Nanobody variants against a RelE/StbE family toxin

The target was a RelE/StbE family addiction module toxin: MLKIKQTSQFKKDLKAAIRQNCDLNILEQVIDKLAKQEPLDKKHRDHALTGKLKKYRECHITSDWLLMYQVKEDVLVLSLARLGSHAKLLGM

Starting nanobody, numbered sequentially along the chain: QVQLQESGGGLVQPGGSLRLSCAASGFTFSTNSMNWVRQAPGEGREWVSSISWKGATTYYADSVKGRFTIARDNVKNTLYLLMDSLKSDDTAVYYCARSELFLTEDPEEFDSWGQGTQVTVSS

Backbone model:
């Protein structure tokens, strides 16, 4: 099971997401599967990012909420990098 | 208003066991990570253990790992600390604390605290 780390920006994103009613039950279920290195259900549309973000992966918690993360296999870490809506993460 | 009330402390012999409870009210328990922190006489606060929103992930301070178990019951809105193989070094006031973060080991991230329950381990 990977050790979960949260970036400073993720901590800020999470506080905002809680106030905006992100589904925390689904978020924890996704984080739990990622930490166990289990495949996500297809509905989460988990995929690698490209360009300057190529070390990150992204998945959908719900249609409104994206989780950006990195698996650092050499140190057995799941790093939670960003959490936000499509507009916030993609349009910024 | 947020309320956290610890119970289950007491006097126990070395090698003994206790179960601490923390009853929570005034907030949505299942969307908050929960934490145990202890403070021995004349010392600073020491983080003990943390548990994520639904309990899928738990962290322990090295000093208690393998001896203590954190658990939560999101139906009863109650946090637990099961303490086994108690030592005199475990003597402290134990505090329940919450955080809105998924999981954190940093007491500066805890936004609400209980009153504490005394645990005394002596022969």
């Amino acid at each position: 099971m990977l050790k979960i780390k949260q970036t400073s920006q993720f901590k800020k994103d999470l506080k905002a997401a809680i106030r905006q009613n992100c589904d925390l039950n689904i978020l924890e279920q996704v984080i739990d599967k990622l930490a166990k290195q289990e495949p996500l259900d297809k509905k989460h549309r988990d995929h690698a990012l490209t360009g300057k973000l190529k070390k990150y992966r992204e998945c959908h918690i719900t249609s409104d909420w994206l989780l950006m993360y990195q698996v650092k296999e050499d140190v057995l870490v799941l790093s939670l990098a960003r959490l936000g809506s499509h507009a916030k993460l993609l349009g910024m | 208003q947020v309320q956290l009330q610890e119970s289950g402390g007491g006097l126990v012999q070395p090698g003994g066991s206790l179960r601490l409870s923390c009853a929570a009210s005034g907030f949505t328990f299942s969307t908050n990570s929960m934490n145990w922190v202890r403070q021995a006489p004349g010392e600073g606060r020491e983080w003990v253990s943390s548990i994520s929103w639904k309990g899928a992930t738990t962290y322990y301070a090295d000093s208690v790992k393998g001896r203590f178990t954190i658990a939560r019951d999101n139906v009863k809105n109650t946090l637990y600390l099961l303490m086994d193989s108690l030592k005199s070094d475990d003597t402290a006031v134990y505090y329940c604390a919450r955080s809105e973060l998924f999981l954190t080991e940093d007491p500066e991230e805890f936004d609400s605290w209980g009153q504490g329950t005394q645990v005394t381990v002596s022969s």

All structures and binding outcomes described here were predicted by a model, not measured.

The first design combined G55L in CDR2 with E109L in CDR3. Binder G55 had only grazed target E28, while E109 had formed a salt bridge with target K15. Introducing the pair sharply lowered predicted affinity. The variant could not be placed reliably on the target. Losing the salt bridge or the flexibility of glycine could have been responsible, but the effects could not be separated. The starting nanobody remained the parent sequence.

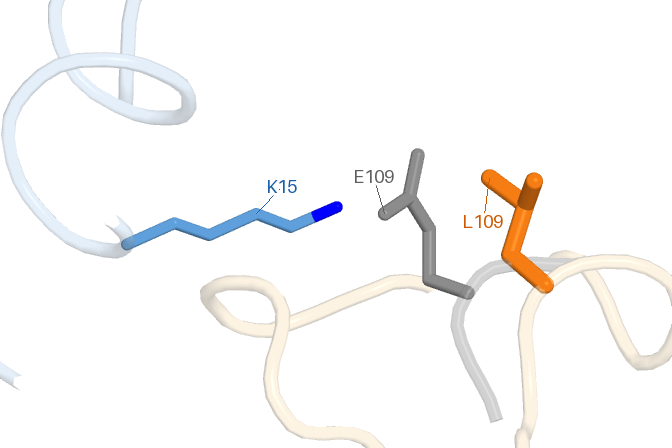
E109L near target K15, overlaid on the parent's pose, with the old side chain in gray, the new one in orange and target residues in blue. In every panel, a dashed line is a polar contact in that particular model; the text follows the consensus of the predictions, so the two can differ.

A56W enlarged a CDR2 alanine that had rested against target D32 and hydrogen-bonded through its backbone to target E28. Predicted affinity after the mutation was about unchanged, and alanine was kept. W56 preserved the backbone bond and lay against target N25, E28 and Q29. Binder T57 also gained a hydrogen bond to target D32, and binder Y59 reached target M1. There seemed to be room for a large ring, though the added contacts brought no clear benefit.

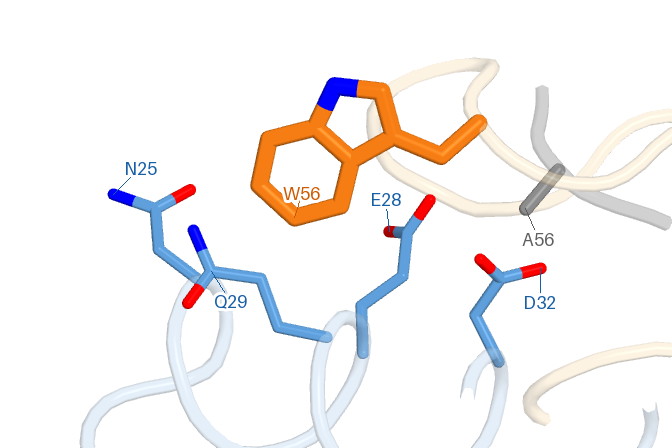
A56W with target N25, E28, Q29 and D32.

L101R replaced a CDR3 leucine that had sat against target K11 and K15. This design was predicted to underperform the parent sequence and was dropped. No dependable pose emerged, but a positive arginine beside these lysines would probably have been repelled.

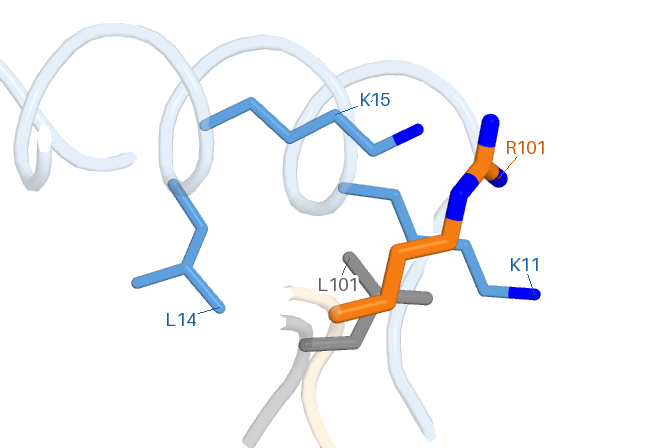
L101R overlaid on the parent's pose, with target K11, L14 and K15.

The next design shortened two CDR3 side chains with L101V and E109D. L101 had contacted target K11 and K15, and E109 had paired with K15. Introducing both raised predicted affinity, and the design became the parent sequence. V101 stayed against target K11, and D109 formed its salt bridge with that same lysine. A compact hydrophobic residue and an acid plausibly suited the lysine's carbon chain and charged tip, although neither mutation could be credited alone.

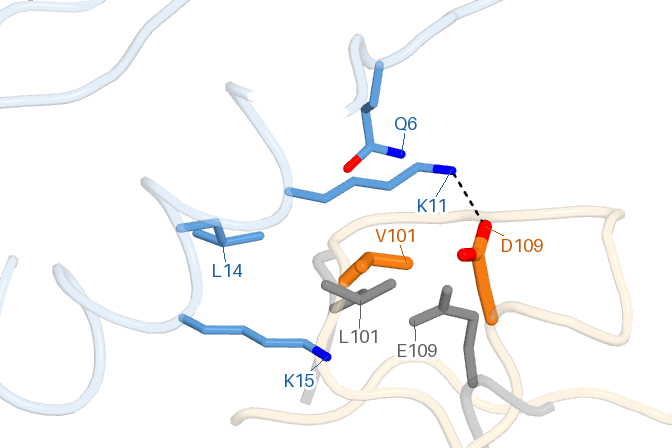
L101V and E109D with target Q6, K11, L14 and K15.

W53F changed the CDR2 tryptophan that had lain against target L14, L24, L27 and E28. Modelled affinity after this mutation improved, and it was carried forward. F53 contacted target L14, I18 and L24, with its backbone bonded to E28. Elsewhere, binder Y59 gained contact with target M1 and I4 and a hydrogen bond to the L2 backbone, while binder F102 drew away from I4. The smaller ring may have fitted the hydrophobic patch on the target's helices more comfortably.

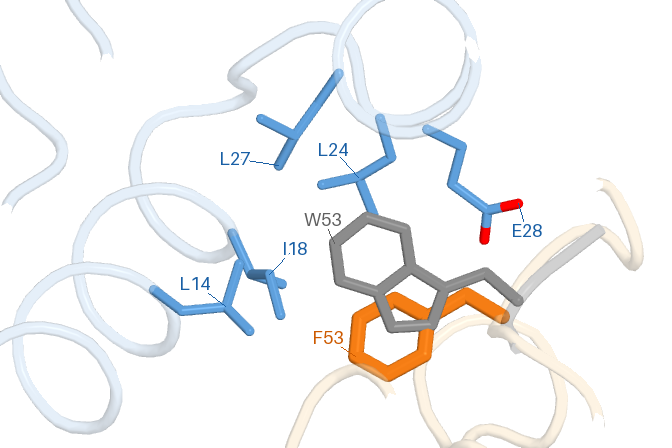
W53F with target L14, I18, L24, L27 and E28.

E105R reversed the charge of a CDR3 glutamate that had run alongside target K3 and formed a salt bridge with it. In the predictions, the design stood far below the parent sequence and was discarded. R105 made only glancing contact with K3. The likely cause was the exchange of an attractive charge pair for a repulsive one.

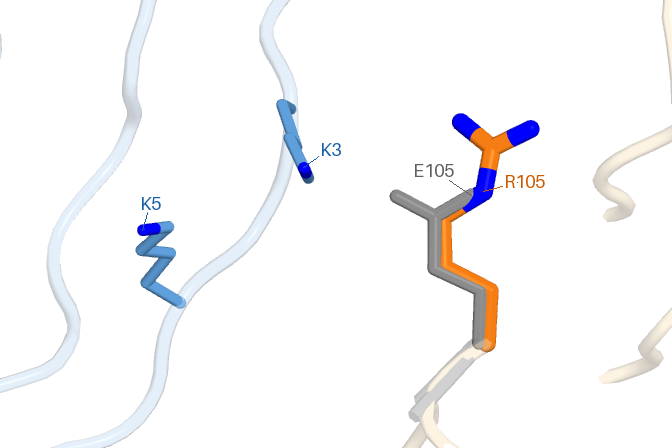
E105R with target K3 and K5.

F53R put arginine in place of the ring that had covered target L14, I18 and L24. Introducing it greatly lowered expected affinity, so phenylalanine stayed. The model gave no trustworthy arrangement of the complex. A charged group is costly to bury among leucines and isoleucines, which probably made arginine a poor match for this patch.

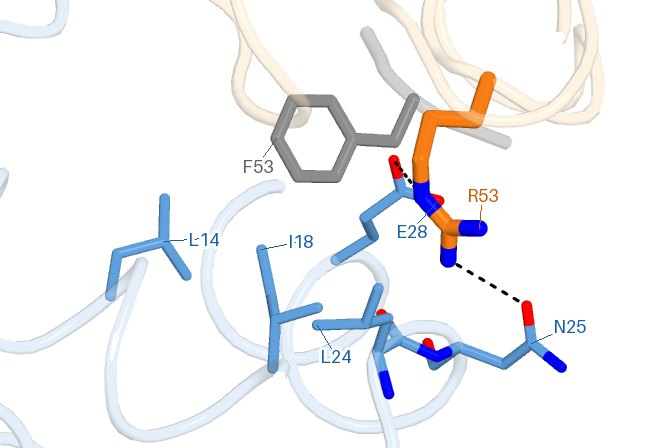
F53R with target L14, I18, L24, N25 and E28.

A56N and T57E were made together in CDR2. A56 had touched target E28 and bonded to it through the backbone, while T57 had hydrogen-bonded to target D32. Computed affinity after the pair was reduced, and neither was kept. N56 added a side-chain hydrogen bond to E28 and contact with D32. E57 lay against target I4 and D32, bringing negative charges close together. Binder Y59 lost its contacts with target M1 and L2 and its packing against I4, though binder F102 regained I4. Repulsion from D32 was a plausible cause, but T57E was not tested alone.

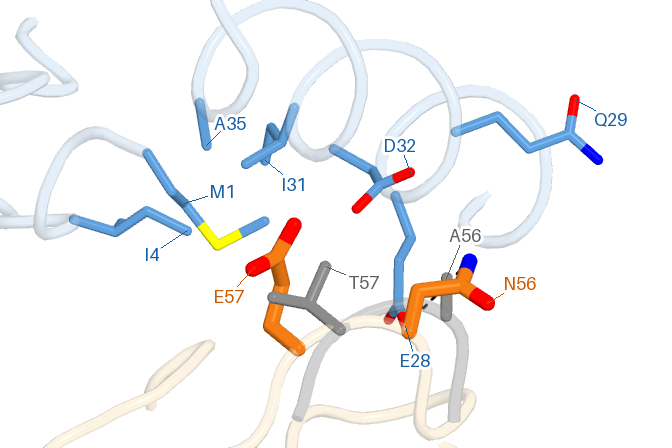
T57E and A56N with target residues including I4, E28, I31 and D32.

L103I was paired with D109E in CDR3. The L103 backbone had hydrogen-bonded to target Q6, and D109 had formed a salt bridge with target K11. The design was predicted to outperform the parent sequence and replaced it. Both interactions survived, and binder I103 and F102 now leaned on target I4. Binder T57 lost its bond to target D32, and binder Y59 let go of target M1 and L2. Better hydrophobic cover of I4 may have outweighed those losses, although each mutation's share was unresolved.

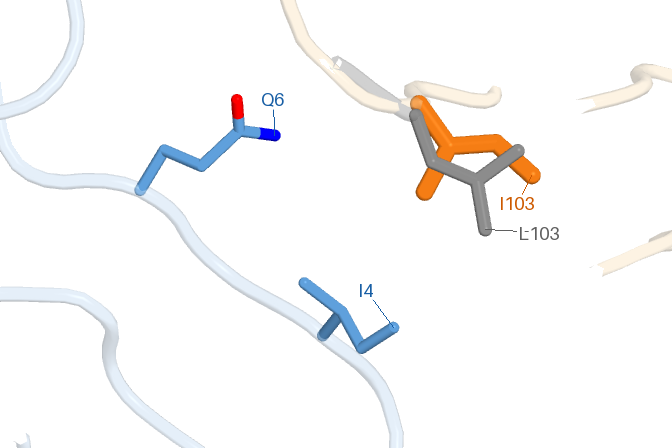
L103I with target I4 and Q6.

Another design joined S52F in CDR2 with F102I in CDR3. S52 had hydrogen-bonded to target E28, while F102 had nestled against target I4, E28 and I31, with a backbone bond to Q6. Introducing these mutations lowered predicted affinity by a wide margin, and both were dropped. F52 now contacted E28 and I31, whereas I102 rested only on Q6. Binder T57 picked up hydrogen bonds to E28, but binder F53 lost its hold on target L14, I18 and E28. The new ring may have crowded CDR2, and isoleucine may have been too short to replace F102.

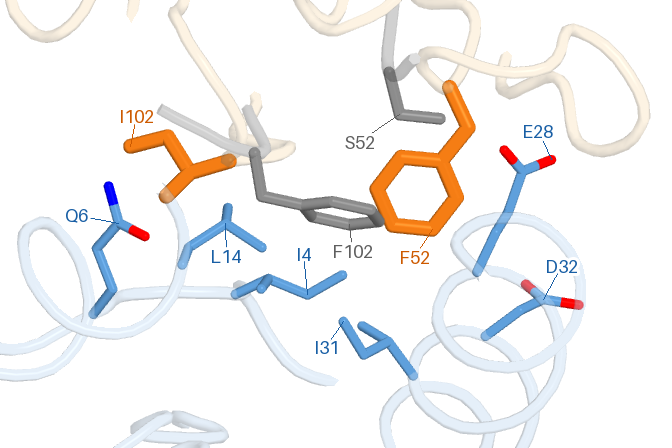
F102I and S52F with target I4, Q6, L14, E28, I31 and D32.

V101L restored the starting leucine where valine had rested against target K11. Predicted affinity after the reversal was greatly reduced, and valine was retained. The complex had no reliable pose. This single mutation showed that valine was favored in the current sequence, perhaps because the longer leucine crowded the target helix. Leucine had been accommodated in the starting design, so its cost probably depended on the surrounding residues.

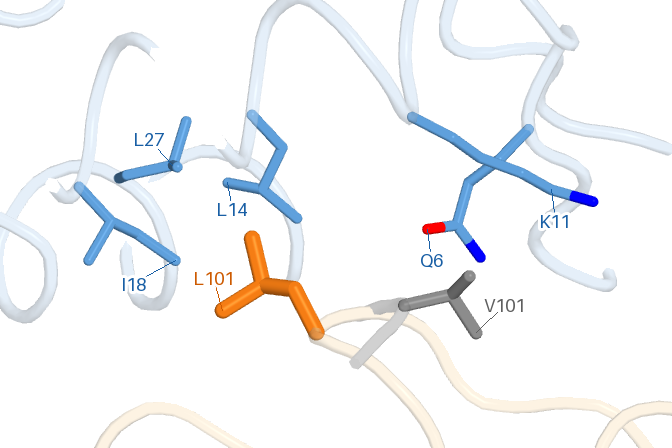
V101L overlaid on the parent's pose, with target Q6, K11, L14, I18 and L27.

E105R was tried again, now alongside I103 and E109. Binder E105 had still been paired with target K3. The design's predicted standing was far below the parent sequence, which was kept. This time the model could not settle on a pose. A large loss in both backgrounds supported the inference that positive charge was poorly tolerated opposite K3.

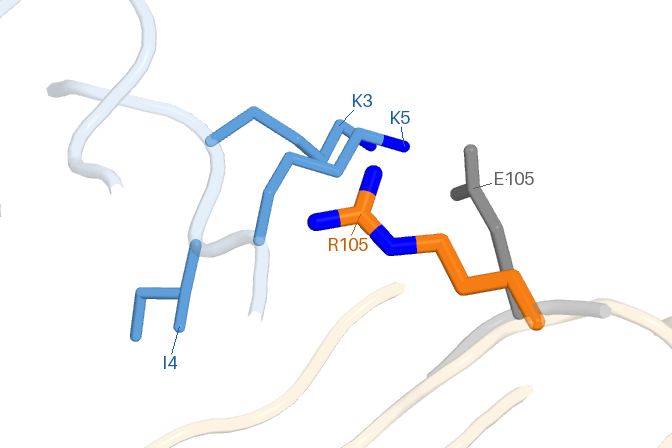
E105R overlaid on the parent's pose, with target K3, I4 and K5.

F53N and Y59G removed two aromatic side chains from CDR2. F53 had covered target L14, I18 and L24, and Y59 had hydrogen-bonded to the backbone of target I4. Introducing the pair lowered modelled affinity steeply, and the design was set aside. Its placement on the target was uncertain. Asparagine would be expected to cover a hydrophobic patch poorly, and glycine might have loosened the binder's backbone. Either could have contributed.

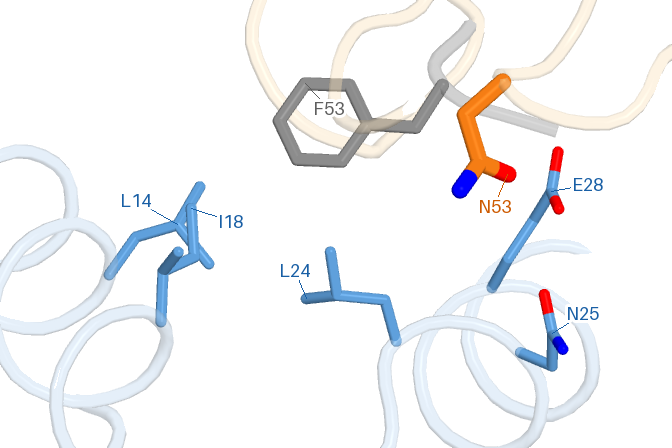
F53N with target L14, I18, L24, N25 and E28.

V101F and E105Q altered the CDR3 residues that had, respectively, touched target K11 and formed the salt bridge with target K3. Expected affinity after these mutations was much reduced, and neither was carried forward. The binder shifted on the target. F101 reached target L14, K15 and I18, and Q105 hydrogen-bonded to the backbone of target L2 and I4. Binder Y59 gained contacts with target M1, I4 and D32, but binder F53 lost L14 and binder T31 lost target I18 and L24. The larger ring may have displaced its neighbors from the hydrophobic patch, an effect that could not be separated from losing the salt bridge.

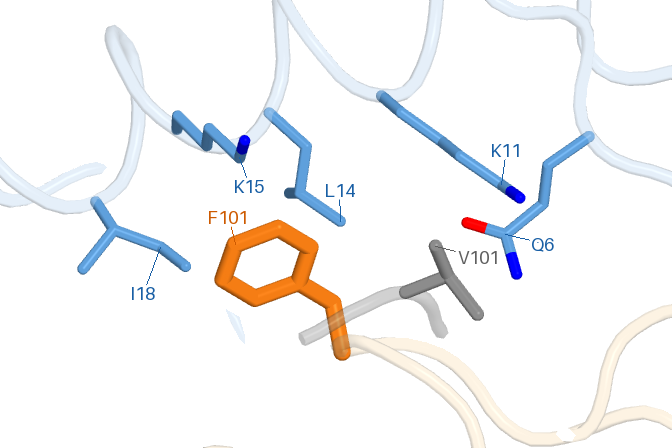
V101F with target Q6, K11, L14, K15 and I18.

T57V exchanged a hydroxyl for a methyl group in CDR2. In this parent sequence, T57 had only brushed target I4, E28 and D32. The design outperformed the parent sequence in the predictions and took its place. V57 settled against I4 and D32. Since threonine's hydrogen bond to D32 had already gone, the hydroxyl was probably cheap to remove, and a nonpolar residue of similar shape likely suited I4 better.

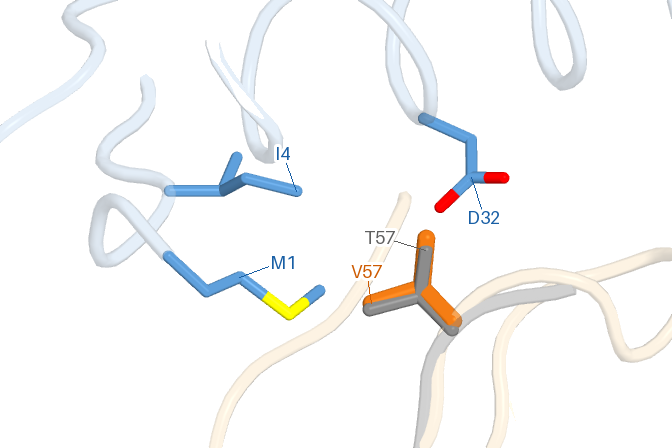
T57V with target M1, I4 and D32.

K54T shortened a CDR2 lysine that had lain along target N25 and E28, with its backbone bonded to E28. Introducing threonine lowered predicted affinity, so lysine was kept. T54 preserved those contacts and added a side-chain hydrogen bond to E28. However, binder G55 lost its backbone bond to E28, and binder A56 lost contact with target D32. The branched side chain may have distorted the turn, and removing a positive charge near these acids may also have hurt.

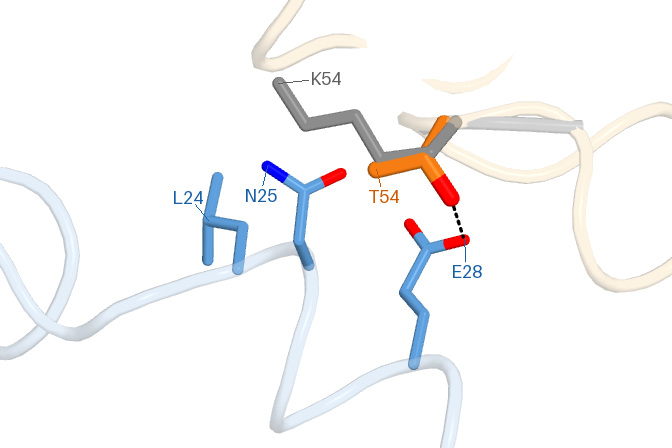
K54T with target L24, N25 and E28.

The best design overall carried W53F, T57V, L101V and L103I, with position 109 back at its original glutamate. It was predicted to bind far better than the starting nanobody, and its interface was modelled with confidence.

Its sequence: QVQLQESGGGLVQPGGSLRLSCAASGFTFSTNSMNWVRQAPGEGREWVSSISFKGAVTYYADSVKGRFTIARDNVKNTLYLLMDSLKSDDTAVYYCARSEVFITEDPEEFDSWGQGTQVTVSS

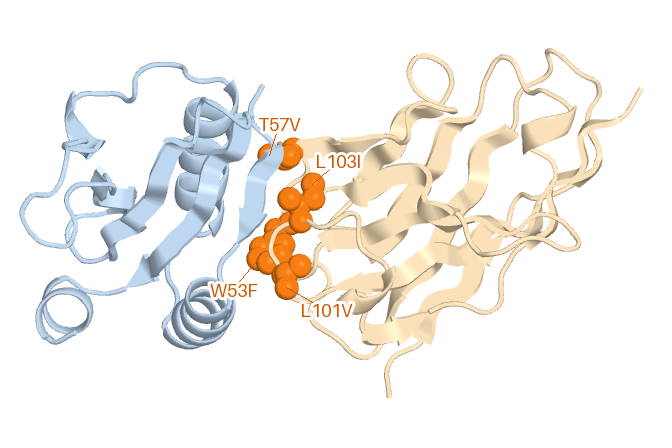
The final complex, with the target in pale blue, the binder in pale orange and side chains that differ from the start as orange spheres.

In CDR2, the predictions favored an aromatic residue at binder position 53, with phenylalanine ahead of tryptophan, covering target L14, I18 and L24 with help from T31 in CDR1. Binder S52 and the backbone of residues 53 to 56 held target E28 through hydrogen bonds. Lysine was preferred to threonine at binder position 54, while 56 tolerated bulk without gaining from it. Along the target's N-terminal strand, the favored design gathered hydrophobic V57, F102 and I103 around target I4, bonded Y59 to the I4 backbone and used the CDR3 backbone to engage target Q6. It met the target's lysines with a compact valine at 101 and with acids: binder E100 to target K15, E105 to K3 and E109 to K11.

The predictions argued against arginine at binder positions 53, 101 and 105, and against enlarging V101. Less certainly, because these changes came in pairs, they also disfavored an acid at 57 beside target D32, bulk at 52 or 55, removal of the rings at 59 or 102, and loss of the negative charge at 105 or 109.